The target is an RNA polymerase sigma-70 region 2 domain-containing protein from Candidatus Doudnabacteria.

Target sequence: MGCNELHQNSINMIEEIDVQNLVRRAQDGEQEAFGLIYDNYAQPIYNFLMSKVRHREVCEDLVHTVFLKAWMNLKSYQPRPSAKFSTWLYQIANYTLIDHWRTKKPTVELDDVENLAAFAVDPAHYEEYSYLWQAIRQLPLNYQTVLDLRFKQDLSVEETAHIMRKTSVGIRVLQHRALKALKNKLVES

Starting minibinder: HKSRFMRELMAFFMEMRAQEIAEFGGDPAKRSSIRELLVKFLRAQMRREIANNPDDAMFAGDLDDEQ

Co-folded model of the target and the binder:
Amino acid sequence: MGCNELHQNSINMIEEIDVQNLVRRAQDGEQEAFGLIYDNYAQPIYNFLMSKVRHREVCEDLVHTVFLKAWMNLKSYQPRPSAKFSTWLYQIANYTLIDHWRTKKPTVELDDVENLAAFAVDPAHYEEYSYLWQAIRQLPLNYQTVLDLRFKQDLSVEETAHIMRKTSVGIRVLQHRALKALKNKLVES
Amino acid sequence: HKSRFMRELMAFFMEMRAQEIAEFGGDPAKRSSIRELLVKFLRAQMRREIANNPDDAMFAGDLDDEQ
């Protein structure tokens, strides 16, 4: 292992540099970049809210609300030398918590937020991913293979064409047919 | 390792839920199901592929819900 003490200092720099890159990419319309922001901050934000609320389902609802607000306001975010991106995200979390306590309605608001928070914290990561790939498994094998290589393995059309011994045009046709079949299966379910 | 596809799926769902809240105030009767959002996501992915390759324009009709 390295005897280089400089590695300890560069860890913090790499994290903020990486985060600011993701923010710029998400501001430019790259949806994957915001998903990476969610991946990095959902658990810390949950822990922050849980330390204040001490109610799992409410905290899951608030996490969802925090990231929805972050997404809706991301294009107006401006980096500042004196504040990390996480500072801005925690500010949204704190506002969301305060709004929750001030606007709470016993009969309706909690139920609506709870469903959204459960979805935001984990359902789209596990249930929707699992549901999607279970549906894919019901397709013809060549459809499953092209979707796996292109979307699970992140291979290019050209790389997939090489593996499946087809032309790039042939892969685009097959991929389209696979996506259409998958869409139709999900509609009819 | 999370794929780019999965990350785009998550972002798409958050965007759609935000839009539903803005339009309908979070009314559960107007909330799209997971299945509906997946269908919309797949249609968006198919549109992106067609936009990125004009030779695939023949597939544009497959994006019509009214077929």
């Amino acid at each position: 292992m390295g005897c280089n003490e400089l590695h300890q200092n560069s860890i913090n720099m790499i994290e903020e540099i990486d985060v600011q890159n993701l923010v710029r990419r998400a501001q430019d319309g790259e949806q994957e970049a915001f998903g990476l922001i969610y991946d990095n901050y959902a658990q810390p934000i949950y822990n922050f809210l849980m330390s204040k609320v001490r109610h799992r389902e409410v905290c899951e609802d608030l996490v969802h609300t925090v990231f929805l607000k972050a997404w809706m306001n991301l294009k107006s975010y401006q980096p500042r030398p004196s504040a990390k991106f996480s500072t801005w995200l925690y500010q949204i979390a704190n506002y969301t918590l305060i709004d929750h306590w001030r606007t709470k309605k016993p009969t309706v608001e909690l139920d609506d937020v709870e469903n959204l928070a459960a979805f935001a914290v984990d359902p789209a990561h596990y249930e929707e991913y699992s549901y999607l790939w279970q549906a894919i498994r019901q397709l013809p094998l060549n459809y499953q293979t092209v979707l796996d290589l292109r979307f699970k393995q992140d291979l290019s059309v050209e790389e997939t064409a090489h593996i499946m011994r087809k032309t790039s045009v042939g892969i685009r046709v097959l991929q389209h047919r696979a996506l259409k079949a998958l869409k139709n299966k999900l509609v009819e379910s | 390792h999370k794929s780019r596809f999965m990350r785009e799926l998550m972002a798409f769902f958050m965007e759609m839920r935000a839009q539903e809240i803005a339009e309908f105030g979070g009314d559960p009767a107007k909330r799209s199901s997971i299945r509906e959002l997946l269908v919309k996501f797949l249609r968006a992915q198919m549109r992106r592929e067609i936009a990125n390759n004009p030779d695939d324009a023949m597939f544009a009709g497959d994006l019509d819900d009214e077929q």

Every structure and outcome here is a computer prediction, and none has been confirmed by experiment.

Q: In the starting design, F5 in the binder's first helix rests against target F151. What does F5Y do?

A: The variant comes out behind the start in the prediction. It cannot be placed reliably on the target, so its contacts are unknown. The added hydroxyl may be poorly accommodated at a nonpolar contact.

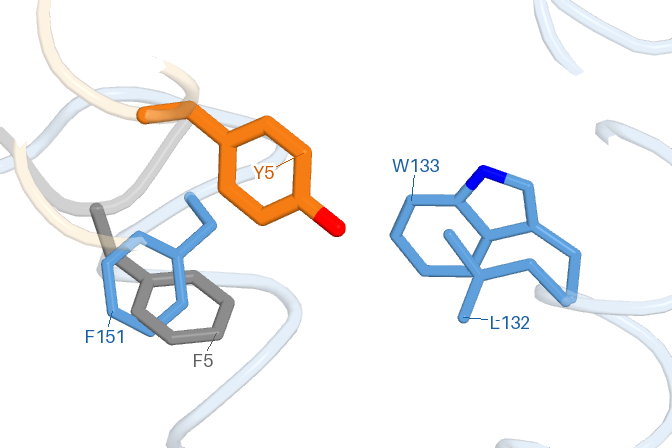
F5Y near target L132, W133 and F151, with the old side chain in gray, the new one in orange and target residues in blue. Only one of the repeated predictions is pictured each time, with dashes for its possible hydrogen bonds; a bond that most other predictions lack is treated as absent in the text.

Q: Binder M14, in helix 1, has no stable partner, while R35, in helix 2, lies against target Y131, L186 and S189 and hydrogen-bonds to each. How do M14F and R35Y fare together?

A: The pair is a predicted loss, and the start remains the current lead. No dependable binding arrangement emerges. Losing arginine's hydrogen bonds could matter, but either change may be responsible.

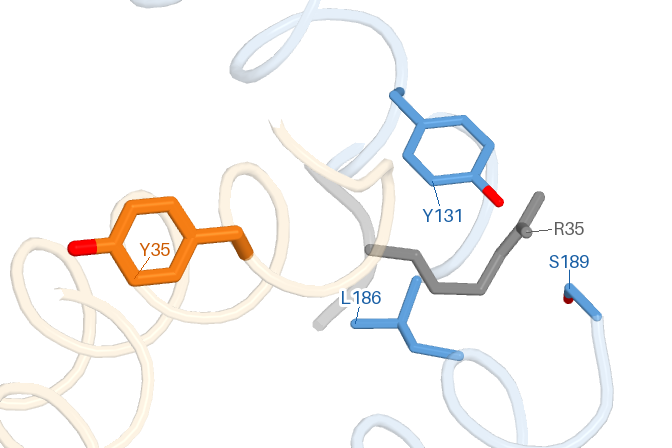
R35Y laid onto the earlier pose, with target Y131, L186 and S189.

Q: Binder I34, in helix 2, touches target E128, and the binder's loop residue N53 touches target R172. What follows from I34T with N53L?

A: The calculation disfavors this variant and leaves its placement uncertain. Threonine offers less nonpolar surface and suits a helix less well, while leucine removes a polar group from a loop; either could contribute.

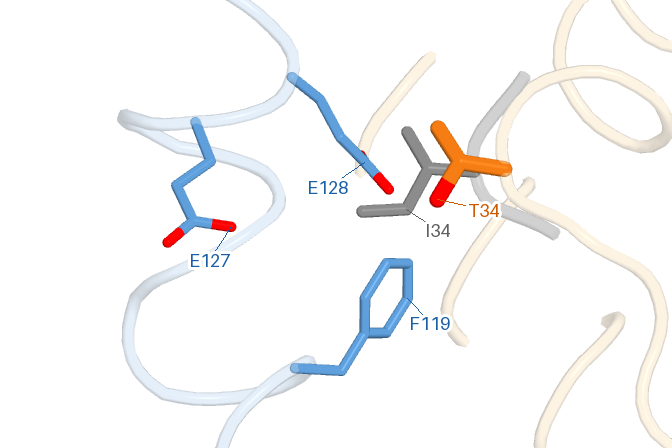
I34T laid onto the earlier pose, with target F119, E127 and E128.

Q: The backbone of binder R4, in helix 1, hydrogen-bonds to target D154, and binder R35 meets target Y131, L186 and S189. What about R4E with R35K?

A: The prediction is about level with the current lead, so neither change is kept. In a shifted pose, binder E4 only grazes target D154. Binder K35 loses target Y131 but retains L186 and S189, and binder M46 and I50 gain target H176. These gains and losses may offset each other.

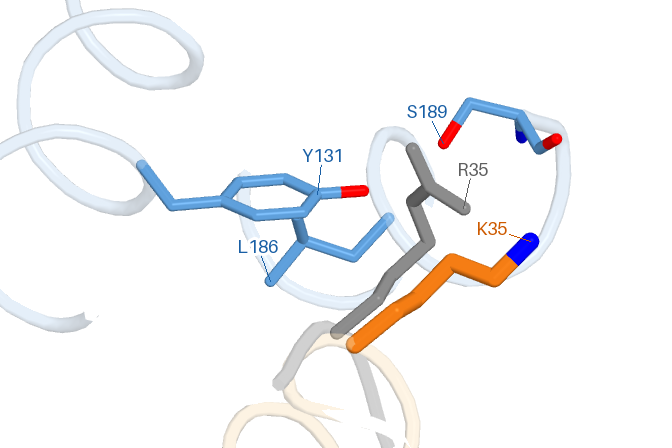
R35K with target Y131, L186 and S189, the old binder laid onto the new pose.

Q: Neither K2, in the binder's opening loop, nor Q45, in helix 2, makes a lasting target contact. What happens with K2L and Q45Y?

A: A large predicted gain makes this variant the current lead, and both changes carry forward. Binder Y45 lies against target F151 and L179, whereas binder L2 only brushes target Y129. The pose shifts, bringing binder M46 and I50 against target H176 and costing binder R35 its hydrogen bonds to target Y131 and S189. An aromatic ring covering nonpolar surface seems the likelier cause, although the changes are not tested separately.

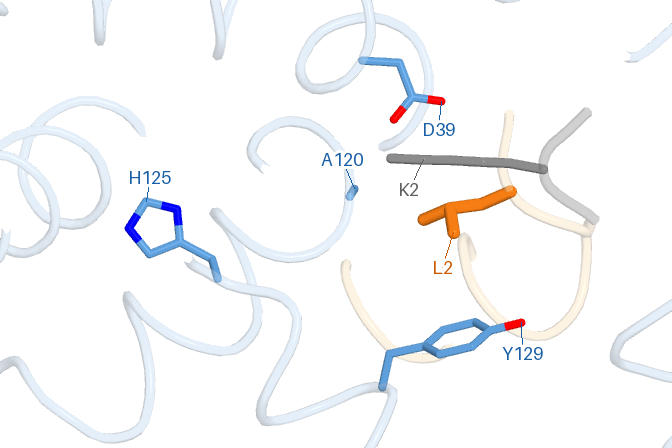
K2L with target D39, A120, H125 and Y129.

Q: Binder F5 still sits against target F151. How does F5L compare with the current lead?

A: It comes out far behind in the prediction. Binder L5 still reaches target F151, but the pose moves and binder L38 loses target Y131. Since tyrosine is also disfavored here, the site seems to prefer a ring that is both flat and wholly nonpolar.

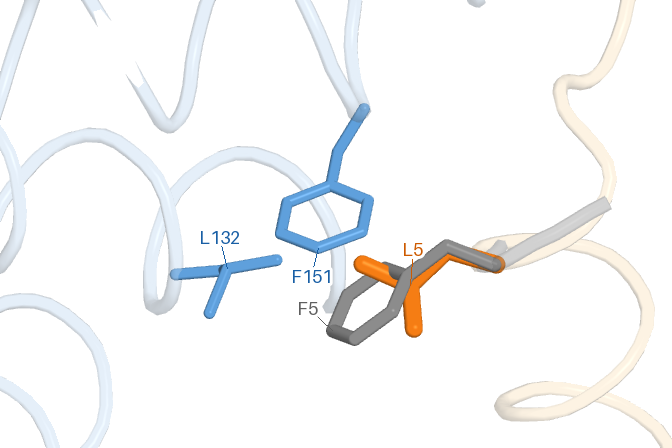
F5L with target L132 and F151.

Q: Binder F12 and R17, both in helix 1, lack consistent target partners. What is the effect of F12W with R17Y?

A: The calculation strongly disfavors the pair. Binder W12 finds no partner, while Y17 meets target W71 and M72. The binder shifts, gaining target H64 and L68, but its M6 and L38 both lose target L132, and L38 also loses target L186. The new contacts may come at the expense of more valuable nonpolar packing.

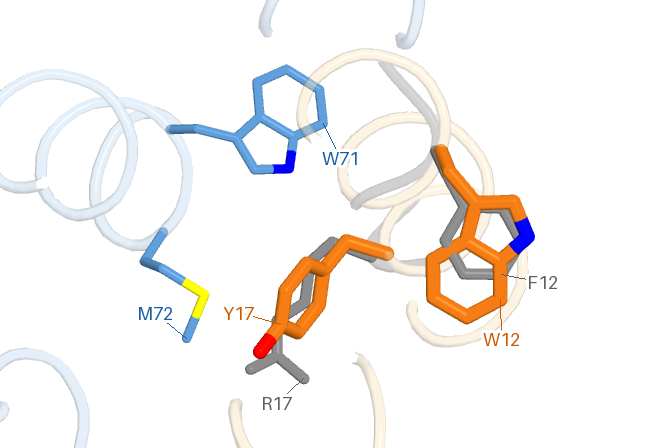
R17Y and F12W with target W71 and M72, the old binder laid onto the new pose.

Q: Binder R7, in helix 1, and G26, in a loop, have no regular contact with the target. Where do R7P and G26N leave the design?

A: They bring a predicted loss. Neither new residue engages the target, though the pose shifts and binder L38 loses target L132. The cause may lie within the binder: proline can distort a helix, and replacing glycine can restrict a turn.

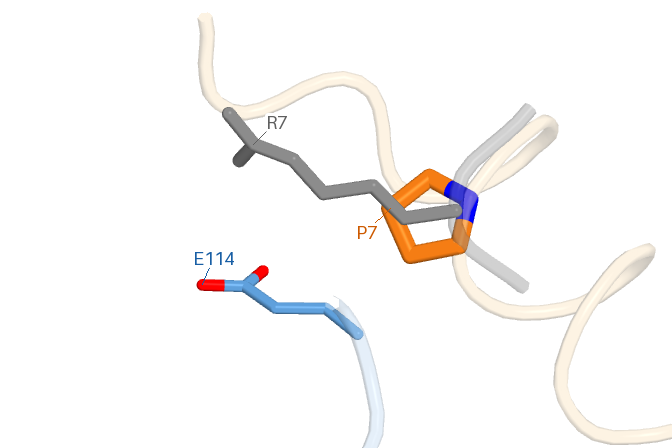
R7P with target E114, the old binder laid onto the new pose.

Q: Binder M14, in helix 1, has no firm contact in the current lead. What does M14W do?

A: The calculation shows no real preference, and methionine stays. The pose shifts, but binder W14 merely skims target V121, probably burying too little of its ring to matter.

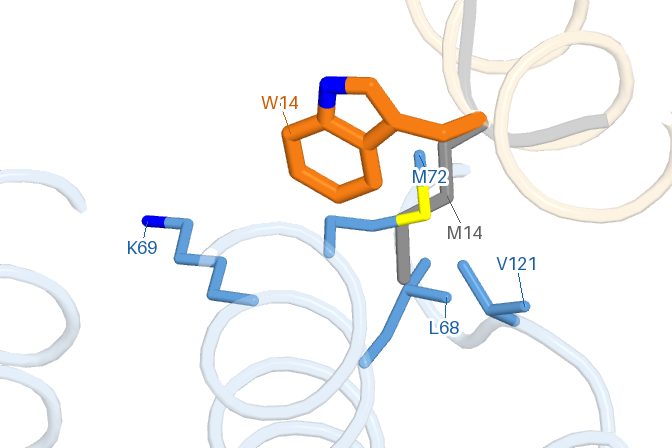
M14W with target L68, K69, M72 and V121, the old binder laid onto the new pose.

Q: Binder Y45 covers target F151 and L179, and binder D56, in helix 3, forms a salt bridge with target R172. How does Y45M with D56V fare?

A: This variant falls far behind in the prediction. Binder M45 keeps target F151 but loses L179, while binder V56 trades the salt bridge for packing against target R172 and H176. The pose also shifts. Loss of the broad tyrosine ring is a plausible cause, but valine, a poor helix former, may share the blame.

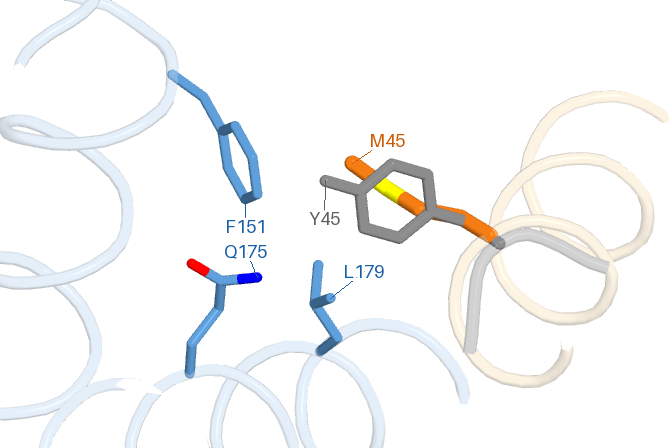
Y45M with target F151, Q175 and L179.

Q: In the current lead, binder D56 pairs with the charge of target R172. What happens with D56L alone?

A: The variant comes out ahead in the prediction and becomes the current lead. Binder L56 lies against target R172 and V173. As the pose adjusts, binder D55 takes over the salt bridge to target R172 and also touches V169. The design thus appears to add nonpolar contact while keeping a charge pair. Aspartate is evidently dispensable at 56, which points toward Y45M in the previous loss without clearing valine.

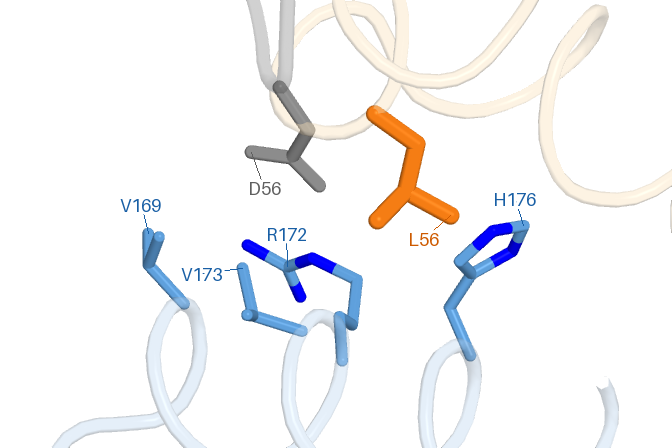
D56L with target V169, R172, V173 and H176.

Q: Binder R35 now rests on target Y131, L186 and S189. What does R35K do by itself?

A: The prediction is essentially unchanged, so arginine is retained. Binder K35 lies along target Y131 and L186 and hydrogen-bonds to the backbone of target S189. Either long, flexible, positively charged side chain seems able to fill this role.

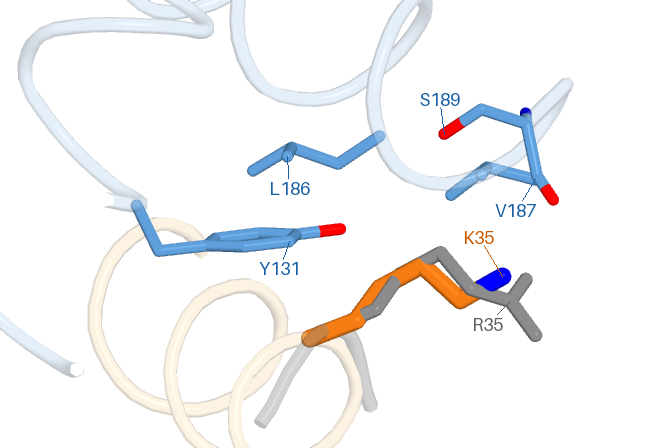
R35K with target Y131, L186, V187 and S189.

Q: E66, in the binder's C-terminal loop, has no settled target partner. How does E66D compare?

A: It ties, roughly, with the current lead in the calculation and is not adopted. Binder D66 has no partner either, so shortening this side chain while keeping its charge probably leaves the interface undisturbed.

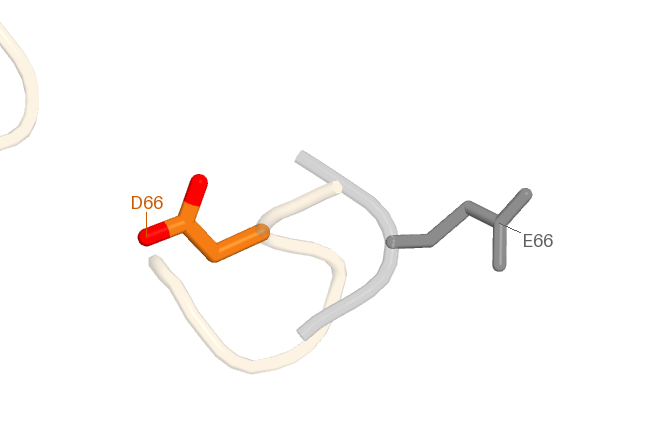
E66D, with no target residue close enough to be drawn.

Q: In helix 1, binder F5 touches target F151 and binder F13 touches target E128. What results from F5Y with F13Y?

A: The result is a large predicted loss, with no trustworthy pose from which to read contacts. F5Y alone is disfavored in the starting design, so it probably contributes here too. The part played by F13Y is unresolved.

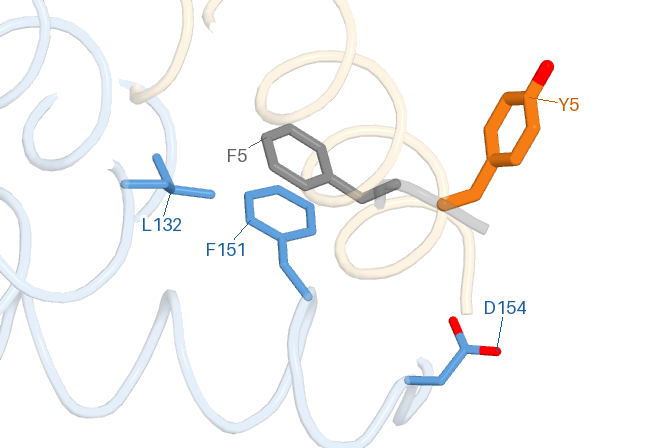
F5Y laid onto the earlier pose, with target L132, F151 and D154.

Q: In helix 3, binder F59 sits on target V173 and H176, while binder D62 hydrogen-bonds to target H176 and forms a salt bridge with target K180. What about F59Y with D62Q?

A: The pair is strongly disfavored by the calculation. Neither new residue holds a target contact, and the shifted binder also loses packing from its M10, R35 and V39. Removing the charge or adding the hydroxyl could dislodge helix 3, but their effects cannot be separated.

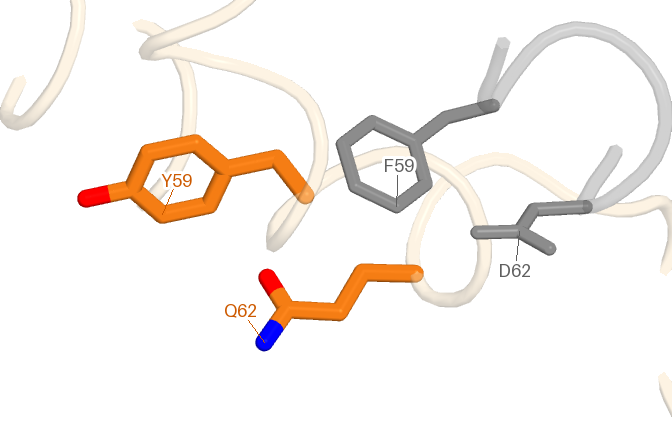
F59Y and D62Q, the old binder laid onto the new pose, with no target residue near enough to be drawn.

The best design overall carries K2L, Q45Y and D56L. It comes out far ahead of the start in the prediction, with a confidently modelled interface.

Final sequence: HLSRFMRELMAFFMEMRAQEIAEFGGDPAKRSSIRELLVKFLRAYMRREIANNPDLAMFAGDLDDEQ

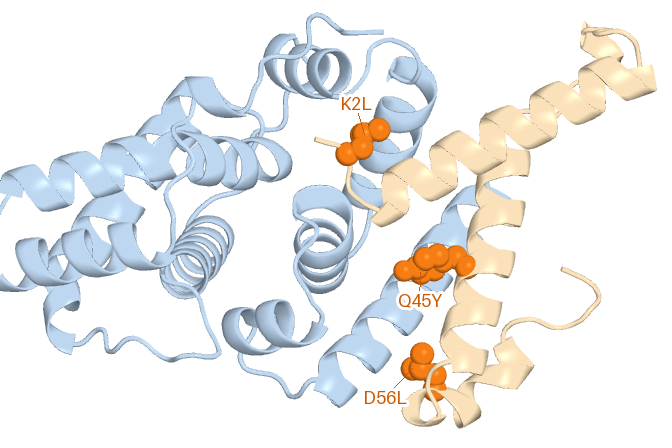
The whole final complex, with the target in pale blue, the binder in pale orange and side chains that differ from the start as orange spheres.

Against this target, the predictions favor broad nonpolar packing supported by salt bridges. Target F151 is best met by aromatic side chains: phenylalanine at binder position 5 and, apparently, tyrosine at 45, which also reaches target L179. Binder M6, L38, V39, L42 and M46 supply nonpolar contact across target Y129, Y131, L132, L179, L182 and L186, although no variant tests these positions. At binder position 35, arginine and lysine serve about equally.

In helix 3, the calculation prefers leucine to aspartate at binder position 56, against target R172 and V173, with acidic binder residues at 55 and 62 pairing with target R172 and K180, respectively. It also favors keeping binder F59 and D62 together beside target H176.

The predictions argue against tyrosine or leucine at binder position 5. On the weaker evidence of paired changes, they also discourage removing the ring at 45, putting proline in helix 1, and adding bulky side chains that reach new surface at the cost of packing on target L132 and L186.